Researcher: The target is a bacterial enamine/imine deaminase: MIKRMPTSYGDVTLPACVVAGDYIFLSCHAGGHESADIIYQMEASFDSLGKSLESAGASFDDIVQINLYLKNIEDFRTARDVFYKYFKNGFPARMTTTTDFVSPPCLCMLDAIAYKQQNT

The starting nanobody is: QVQLVESGGALVQPGGSLRLSCAASGFAVSSDDMRWYRQAPGKEREWVAGILALSGRTKYEDSVKGRFTISRDDARNTVYLQMNSLKPEDTAVYYCAKLEGTVGDFELLYWGQGTQVTVSS

The two are predicted to dock like this:
Amino acid sequence: MIKRMPTSYGDVTLPACVVAGDYIFLSCHAGGHESADIIYQMEASFDSLGKSLESAGASFDDIVQINLYLKNIEDFRTARDVFYKYFKNGFPARMTTTTDFVSPPCLCMLDAIAYKQQNT
Amino acid sequence: QVQLVESGGALVQPGGSLRLSCAASGFAVSSDDMRWYRQAPGKEREWVAGILALSGRTKYEDSVKGRFTISRDDARNTVYLQMNSLKPEDTAVYYCAKLEGTVGDFELLYWGQGTQVTVSS
Repeated sequence: MIKRMPTSYGDVTLPACVVAGDYIFLSCHAGGHESADIIYQMEASFDSLGKSLESAGASFDDIVQINLYLKNIEDFRTARDVFYKYFKNGFPARMTTTTDFVSPPCLCMLDAIAYKQQNT
Repeated sequence: QVQLVESGGALVQPGGSLRLSCAASGFAVSSDDMRWYRQAPGKEREWVAGILALSGRTKYEDSVKGRFTISRDDARNTVYLQMNSLKPEDTAVYYCAKLEGTVGDFELLYWGQGTQVTVSS
């Protein structure tokens, strides 16, 4: 069974996440574009991801795979260190890559796959 | 329905203080990132301060750092901006904003109506 969790602003082409059985596929999340501060944008991106996880009945502990997208490779260690704030009970599998973003102030994005066993 | 209503704007002398309020309805202020912006006459709207929903982390534009404090009262569903050591350059309409969504790399904001702050002798 597939359940599509919409965003609060109703863009049907980009759900916040898609639940498929026990797996939750989270779209890319960003935030904090008002400031050119990678730590702030990482925290804002995690906050946004956390809201989408909550909408699917999950938490950061349920993430099994995460992708970190960075505009600047120089931000890697600083951005990576923010993970300690959000993953207290073990870290997910991760790919980190650099890329350009559609929105010029965006310094980072996160997407993820979570696993949460659904009761039947 | 989402509503943001700013209040507390006034005429104040340089060096004075004001506390702005943003009363929210239709959502919990703790569930979305909240920000203050300002727009001086003839200028573009600029970001002033923000508070992240989940972590509660605050961030400030450099010219207000140390003088302004954003805070949130979840029980009253209200966001505040405490403004101290006010300068004539702080004269503007101040807007509360709610971050509607950040899925993808685009941000969408919902705006309040604004409250006028005037700093002059």

All structures and binding outcomes here are computed, not measured.

Numbering each chain sequentially, binder Leu52 in CDR2 rests against the target's helical Tyr40, Glu43, Ala44 and Asp47. Is Leu52Val an upgrade or a downgrade?

Modeller: A large predicted downgrade. The variant has no reliable placement on the target, so there are no new contacts to read. The shorter, beta-branched valine may fail to reach across this patch.

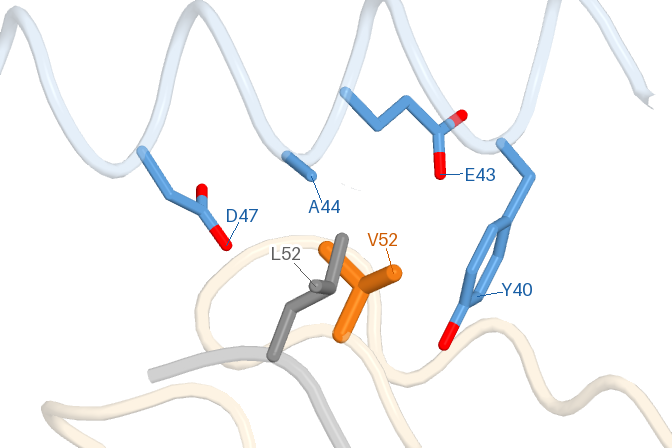
Leu52Val beside target Tyr40, Glu43, Ala44 and Asp47, with the old side chain gray, the new one orange and target residues blue. Only one of the repeated predictions is pictured each time, with dashes for its possible hydrogen bonds; the discussion ignores those that don't recur across predictions.

Researcher: Binder Ser31 in CDR1 only grazes target Lys51. Does Ser31Gln strengthen binding?

Modeller: No, predicted binding gets weaker, and the bound arrangement becomes uncertain. Serine's marginal contact doesn't explain the loss.

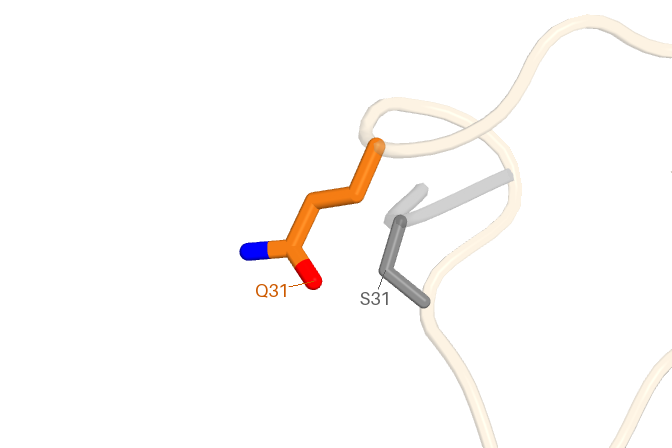
Ser31Gln, with no target residue near enough to be drawn.

Researcher: Binder Lys59 in CDR2 lies against target Ser35, Asp37 and Tyr40, forming a salt bridge with Asp37. Would dropping Lys59Leu mean missing a better binder?

Modeller: No, drop it; predicted binding declines sharply, and no dependable complex emerges. Leucine is hydrophobic and cannot pair with target Asp37, so the missing charge is a likely cause.

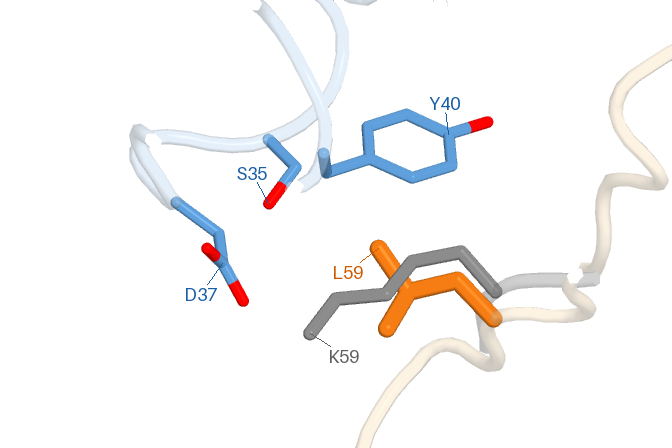
Lys59Leu with target Ser35, Asp37 and Tyr40.

Researcher: I need a design at least as good as the running best, still the starting nanobody. Its CDR2 Ala53 makes a backbone hydrogen bond to target Asp47. Does Ala53Ser clear that bar?

Modeller: Yes, it is predicted to match it, without replacing it. Serine hydrogen-bonds to target Lys51 instead, and binder Asp33 gains a salt bridge to that lysine. The gains and the loss may simply cancel.

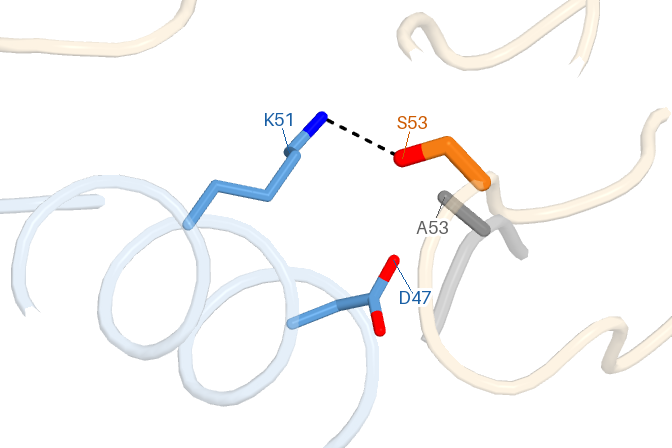
Ala53Ser with target Asp47 and Lys51.

Researcher: Back to binder Leu52, seated on target Tyr40, Glu43, Ala44 and Asp47. Is Leu52Phe an upgrade or a downgrade?

Modeller: A large downgrade in the predictions, with no trustworthy bound structure. Since both smaller valine and larger phenylalanine fare badly, the site probably suits leucine's particular size and shape.

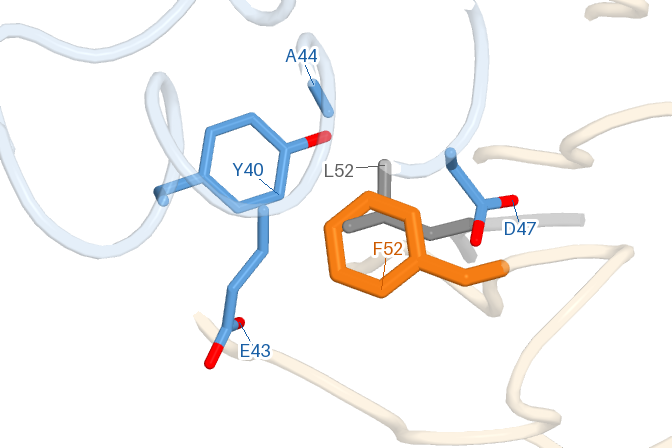
Leu52Phe with target Tyr40, Glu43, Ala44 and Asp47.

Researcher: The backbone of binder Ser55 in CDR2 hydrogen-bonds to target Asp47. Does Ser55Asp strengthen binding?

Modeller: No, computed binding gets much weaker, and the binder cannot be placed with confidence. A carboxylate here would sit near target Glu43 and Asp47, so charge repulsion is plausible.

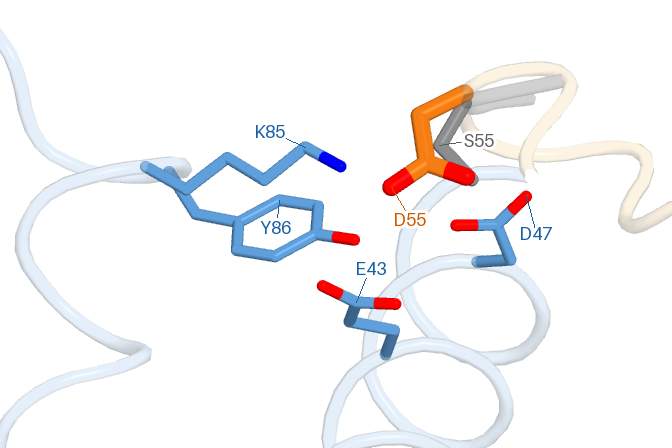
Ser55Asp laid onto the earlier design's pose, with target Glu43, Asp47, Lys85 and Tyr86.

Researcher: In CDR3, binder Thr102 pairs backbone to backbone with target Ala30 and hydrogen-bonds to target Ser48. If I skip Thr102Gly, do I miss a better binder?

Modeller: Yes, keep it; it is predicted to bind far better and becomes the running best. Glycine retains the Ala30 bond and reaches Ser48 through its backbone. Binder Gly101 gains a backbone bond to target Tyr9, and binder Phe106 meets target Gly10, while binder Asp105 loses its backbone bond to target Ser103. Glycine's small size and flexibility may let the loop settle more comfortably.

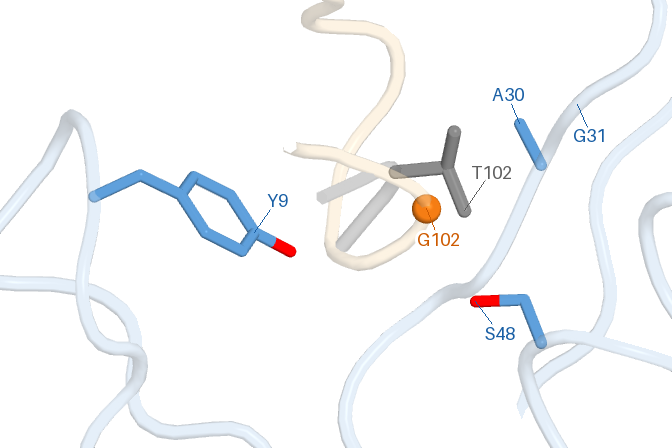
Thr102Gly with target Tyr9, Ala30, Gly31 and Ser48.

Researcher: Binder Asp33 in CDR1 sits near the like-charged target Asp47, while Leu99 and Leu108 in CDR3 have no consistent target contact. Does Asp33Pro+Leu99Val+Leu108Ser at least equal the running best?

Modeller: Yes, it is predicted to surpass it, and all three mutations carry forward. None of the new residues steadily touches the target. Elsewhere, binder Asp32 gains a salt bridge to target Lys51, binder Lys59 meets target Ser35, and binder Asp105 regains its backbone bond to target Ser103; binder Phe106 leaves target Gly10. Relief of repulsion could contribute, but no single mutation can be credited.

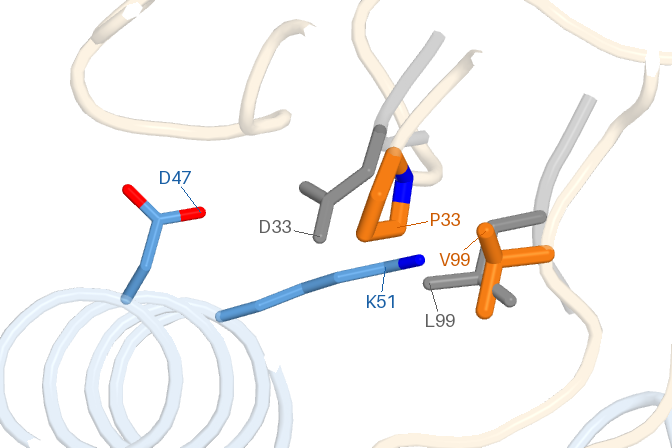
Asp33Pro+Leu99Val with target Asp47 and Lys51.

Researcher: Binder Asp32 in CDR1 now has that salt bridge to target Lys51. Is Asp32Tyr an upgrade or a downgrade?

Modeller: A predicted upgrade, and the new running best. Tyrosine lies against Lys51, binder Pro33 meets target Asp47, and binder Leu54 trades target Gly50 for Phe60 and Tyr86. Binder Ser31 loses a backbone bond to Lys51, and binder Leu52 loses touch with Asp47. The new packing, much of it involving aromatic rings, seems to outweigh the salt bridge.

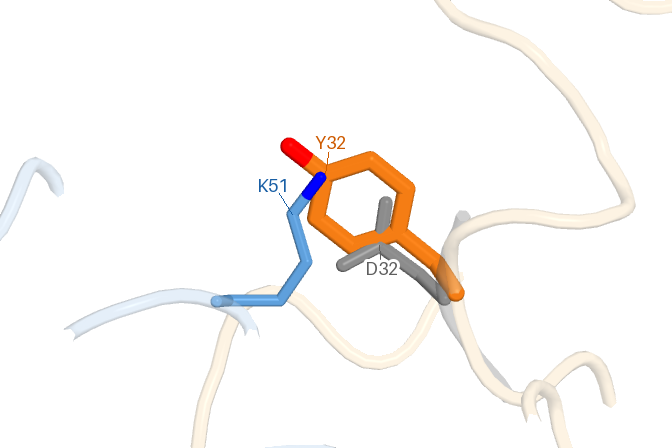
Asp32Tyr with target Lys51, the old binder laid onto the new pose.

Researcher: Binder Asp105 in CDR3 contacts target Phe101, Val102, Ser103, Cys106 and Met109, with hydrogen bonds to the backbone of Val102 and Ser103. Does Asp105Gly strengthen binding?

Modeller: Yes, it strengthens predicted binding and becomes the running best. Glycine only brushes target Cys28, Ala30, His33, Ser103 and Met109. Binder Arg57 gains target Ile39, binder Phe106 replaces Glu100 against target Tyr9, and the bond to target Ser48 passes from binder Gly102 to Gly101. The contacts alone don't explain the gain; perhaps burying a charge costs more than its hydrogen bonds repay.

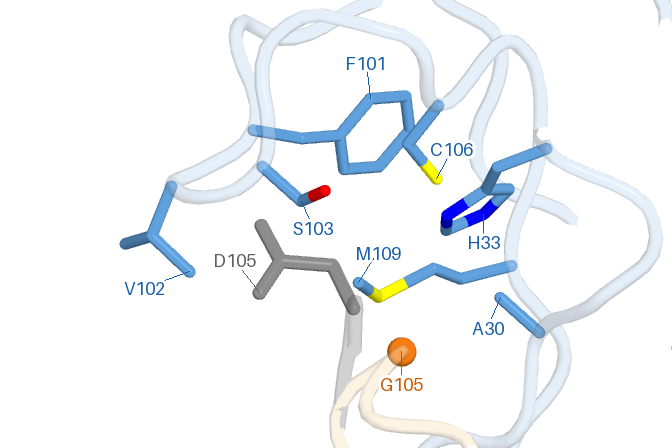
Asp105Gly with target Ala30, His33, Phe101, Val102, Ser103, Cys106 and Met109.

Researcher: Binder Gly102 still pairs with the backbone of target Ala30. Would leaving out Gly102Tyr cost me a better binder?

Modeller: No, leave it out; predicted binding declines. Tyrosine keeps that pairing, contacts target Ala30, Gly31 and His33, hydrogen-bonds to His33, and takes over the bond to target Ser48. However, binder Glu107 loses its hold on target Gly31 and Gly32. Glycine beats both threonine and tyrosine here, suggesting that a side chain hinders the loop's fit.

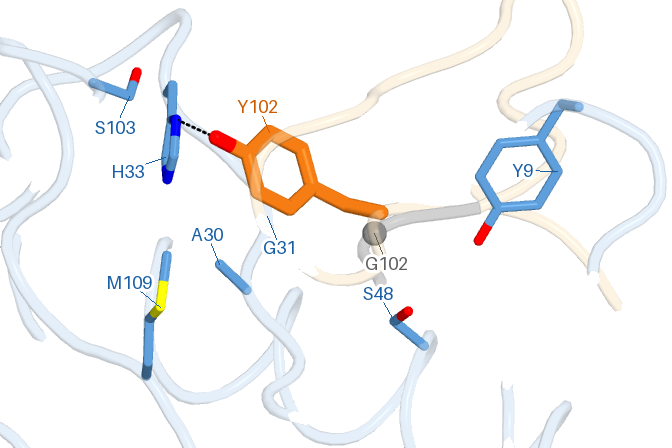
Gly102Tyr with nearby target residues including Ala30, Gly31, His33 and Ser48.

Researcher: Binder Gly50 in CDR2 just skims target Tyr40. Is Gly50Ser at least as good as the running best?

Modeller: No, it is predicted to fall short. Serine hydrogen-bonds to target Glu34, and binder Trp47, Leu52 and Leu54 gain target Ser35, Asp47 and Gly50, respectively. But binder Tyr32, Pro33 and Leu54 lose target Lys51, Asp47 and Tyr86. The added side chain may shift the binder, undoing much of the packing that comes with Asp32Tyr.

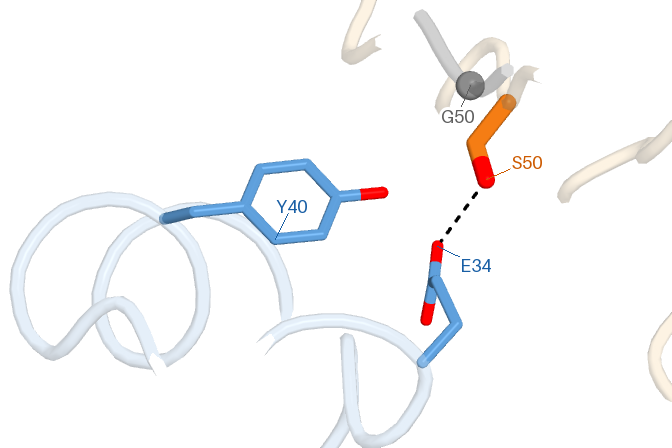
Gly50Ser with target Glu34 and Tyr40.

Researcher: Binder Glu100 in CDR3 makes only glancing contact with target Ser8. Is Glu100Gln an upgrade or a downgrade?

Modeller: Neither; it is a predicted sideways move, and the running best stands. Glutamine rests on target Tyr9, while binder Phe106 leaves it for target Ser103. Binder Gly105 gains a backbone bond to Ser103, the bond to target Ser48 returns to binder Gly102, and binder Arg57 loses target Ile39. These look like even exchanges.

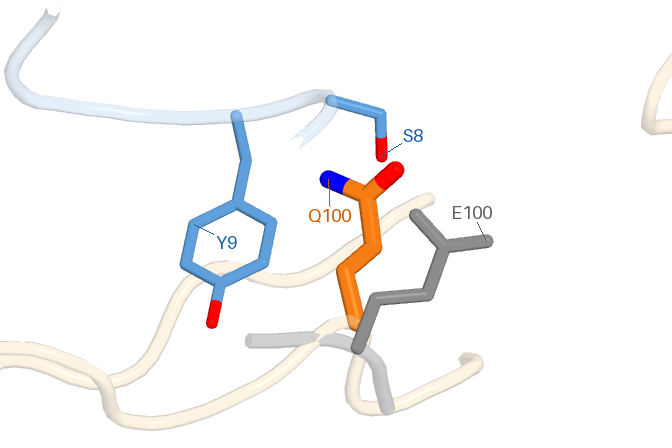
Glu100Gln with target Ser8 and Tyr9.

Researcher: Binder Gly104 in CDR3 shares a backbone-to-backbone hydrogen bond with target Cys28. Does Gly104Met strengthen binding?

Modeller: No, modelled binding stays about the same, so glycine remains. Methionine keeps the bond, nestles against target Leu14 and Met109, and adds a backbone bond to target Ser103, while binder Glu107 loses target Gly31. There is apparently room for a side chain, but little reward for this one.

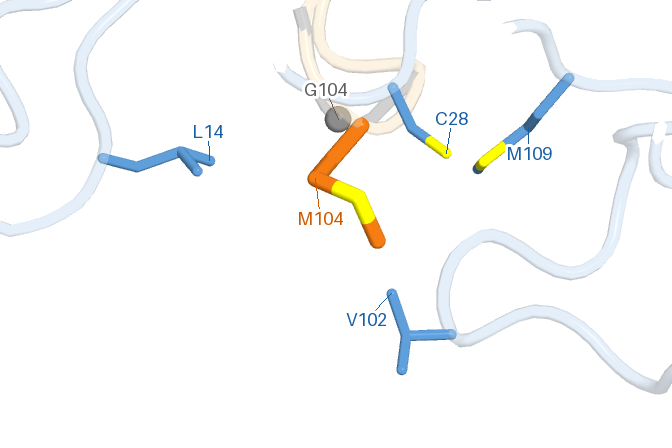
Gly104Met with target Leu14, Cys28, Val102 and Met109.

Researcher: Binder Ser108 in CDR3 lightly touches target Tyr9. Would dropping Ser108Thr mean missing a better binder?

Modeller: No, it is expected to bind about the same and isn't carried forward. Threonine grazes target Ser8 and Tyr9, and binder Glu100 settles against Ser8. The position is probably too peripheral for an extra methyl group to matter.

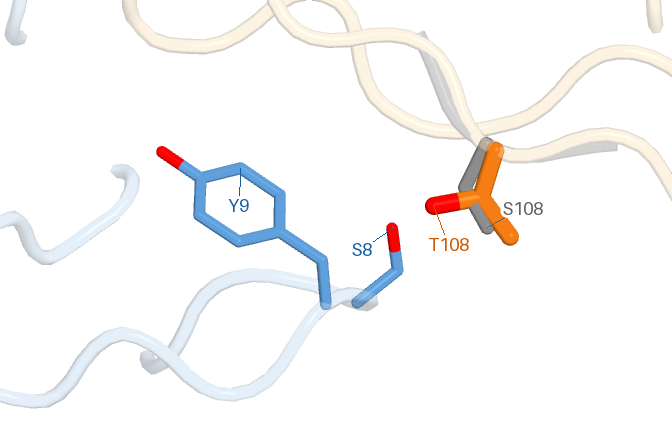
Ser108Thr with target Ser8 and Tyr9.

Researcher: Binder Pro33 in CDR1 leans on target Asp47. With the running best as the bar, does Pro33Glu clear it?

Modeller: No, its predicted binding falls short. Glutamate contacts and hydrogen-bonds to target Tyr40, while binder Ser31 and Tyr37 gain bonds to target Lys51 and Glu34. However, binder Leu54 loses target Phe60 and Tyr86, and binder Glu107 loses target Gly31. Returning an acid to the neighborhood of Asp47 may disturb the hydrophobic packing.

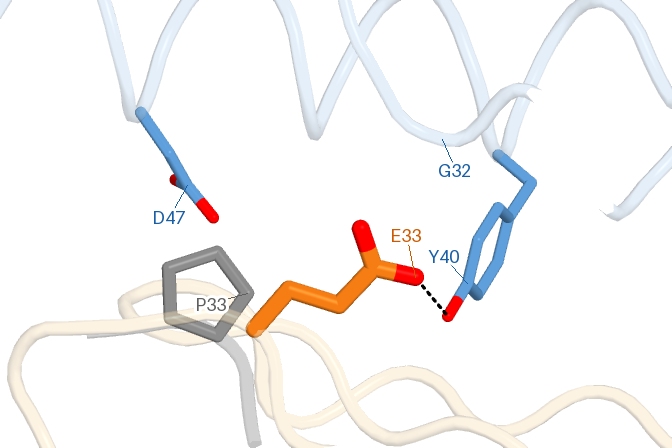
Pro33Glu with target Gly32, Tyr40 and Asp47.

Researcher: Which design is best overall?

Modeller: The one with Asp32Tyr+Asp33Pro+Leu99Val+Thr102Gly+Asp105Gly+Leu108Ser. It is predicted to bind far better than the start, with a confidently modelled interface: QVQLVESGGALVQPGGSLRLSCAASGFAVSSYPMRWYRQAPGKEREWVAGILALSGRTKYEDSVKGRFTISRDDARNTVYLQMNSLKPEDTAVYYCAKVEGGVGGFESLYWGQGTQVTVSS

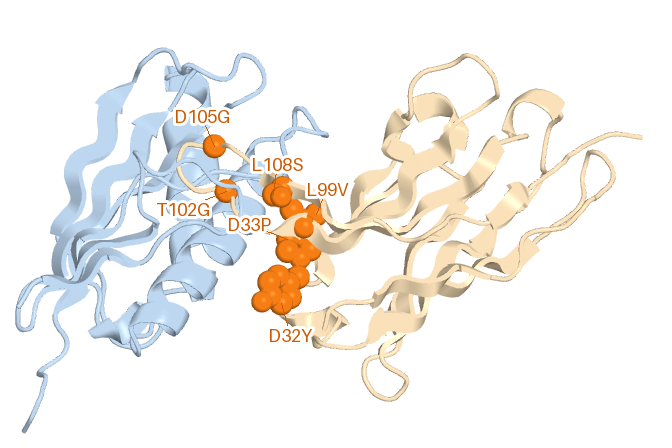
The final complex, with the target pale blue, the binder pale orange and side chains that differ from the start as orange spheres.

Researcher: What does this target want from a binder?

Modeller: Along the target's acidic helix and the loop before it, the predictions favor positive charge and well-fitted packing. Binder Arg35, Arg57 and Lys59 pair with target Glu34, Glu43 and Asp37, though only Lys59 is probed by mutation. Binder position 52 prefers leucine, Leu54 reaches target Phe60 and Tyr86, and Ser55 offers a neutral hydrogen bond to target Glu43. In CDR1, Tyr32 and Pro33 cover target Lys51 and Asp47.

In CDR3, they favor a close backbone fit, with glycine at 102 and 105, backbone bonds to target Cys28, Ala30 and Ser48, and the binder's hydrophobic Val103 among target Thr7, Tyr9, Leu14, Ala16 and His29.

They argue against acids at binder positions 32, 33, 55 and 105, resizing Leu52, replacing Lys59 with leucine, glutamine at 31, and side chains at 50 or 102. Extra contacts at a mutated residue don't ensure better predicted binding, so check what the rest of the interface gives up.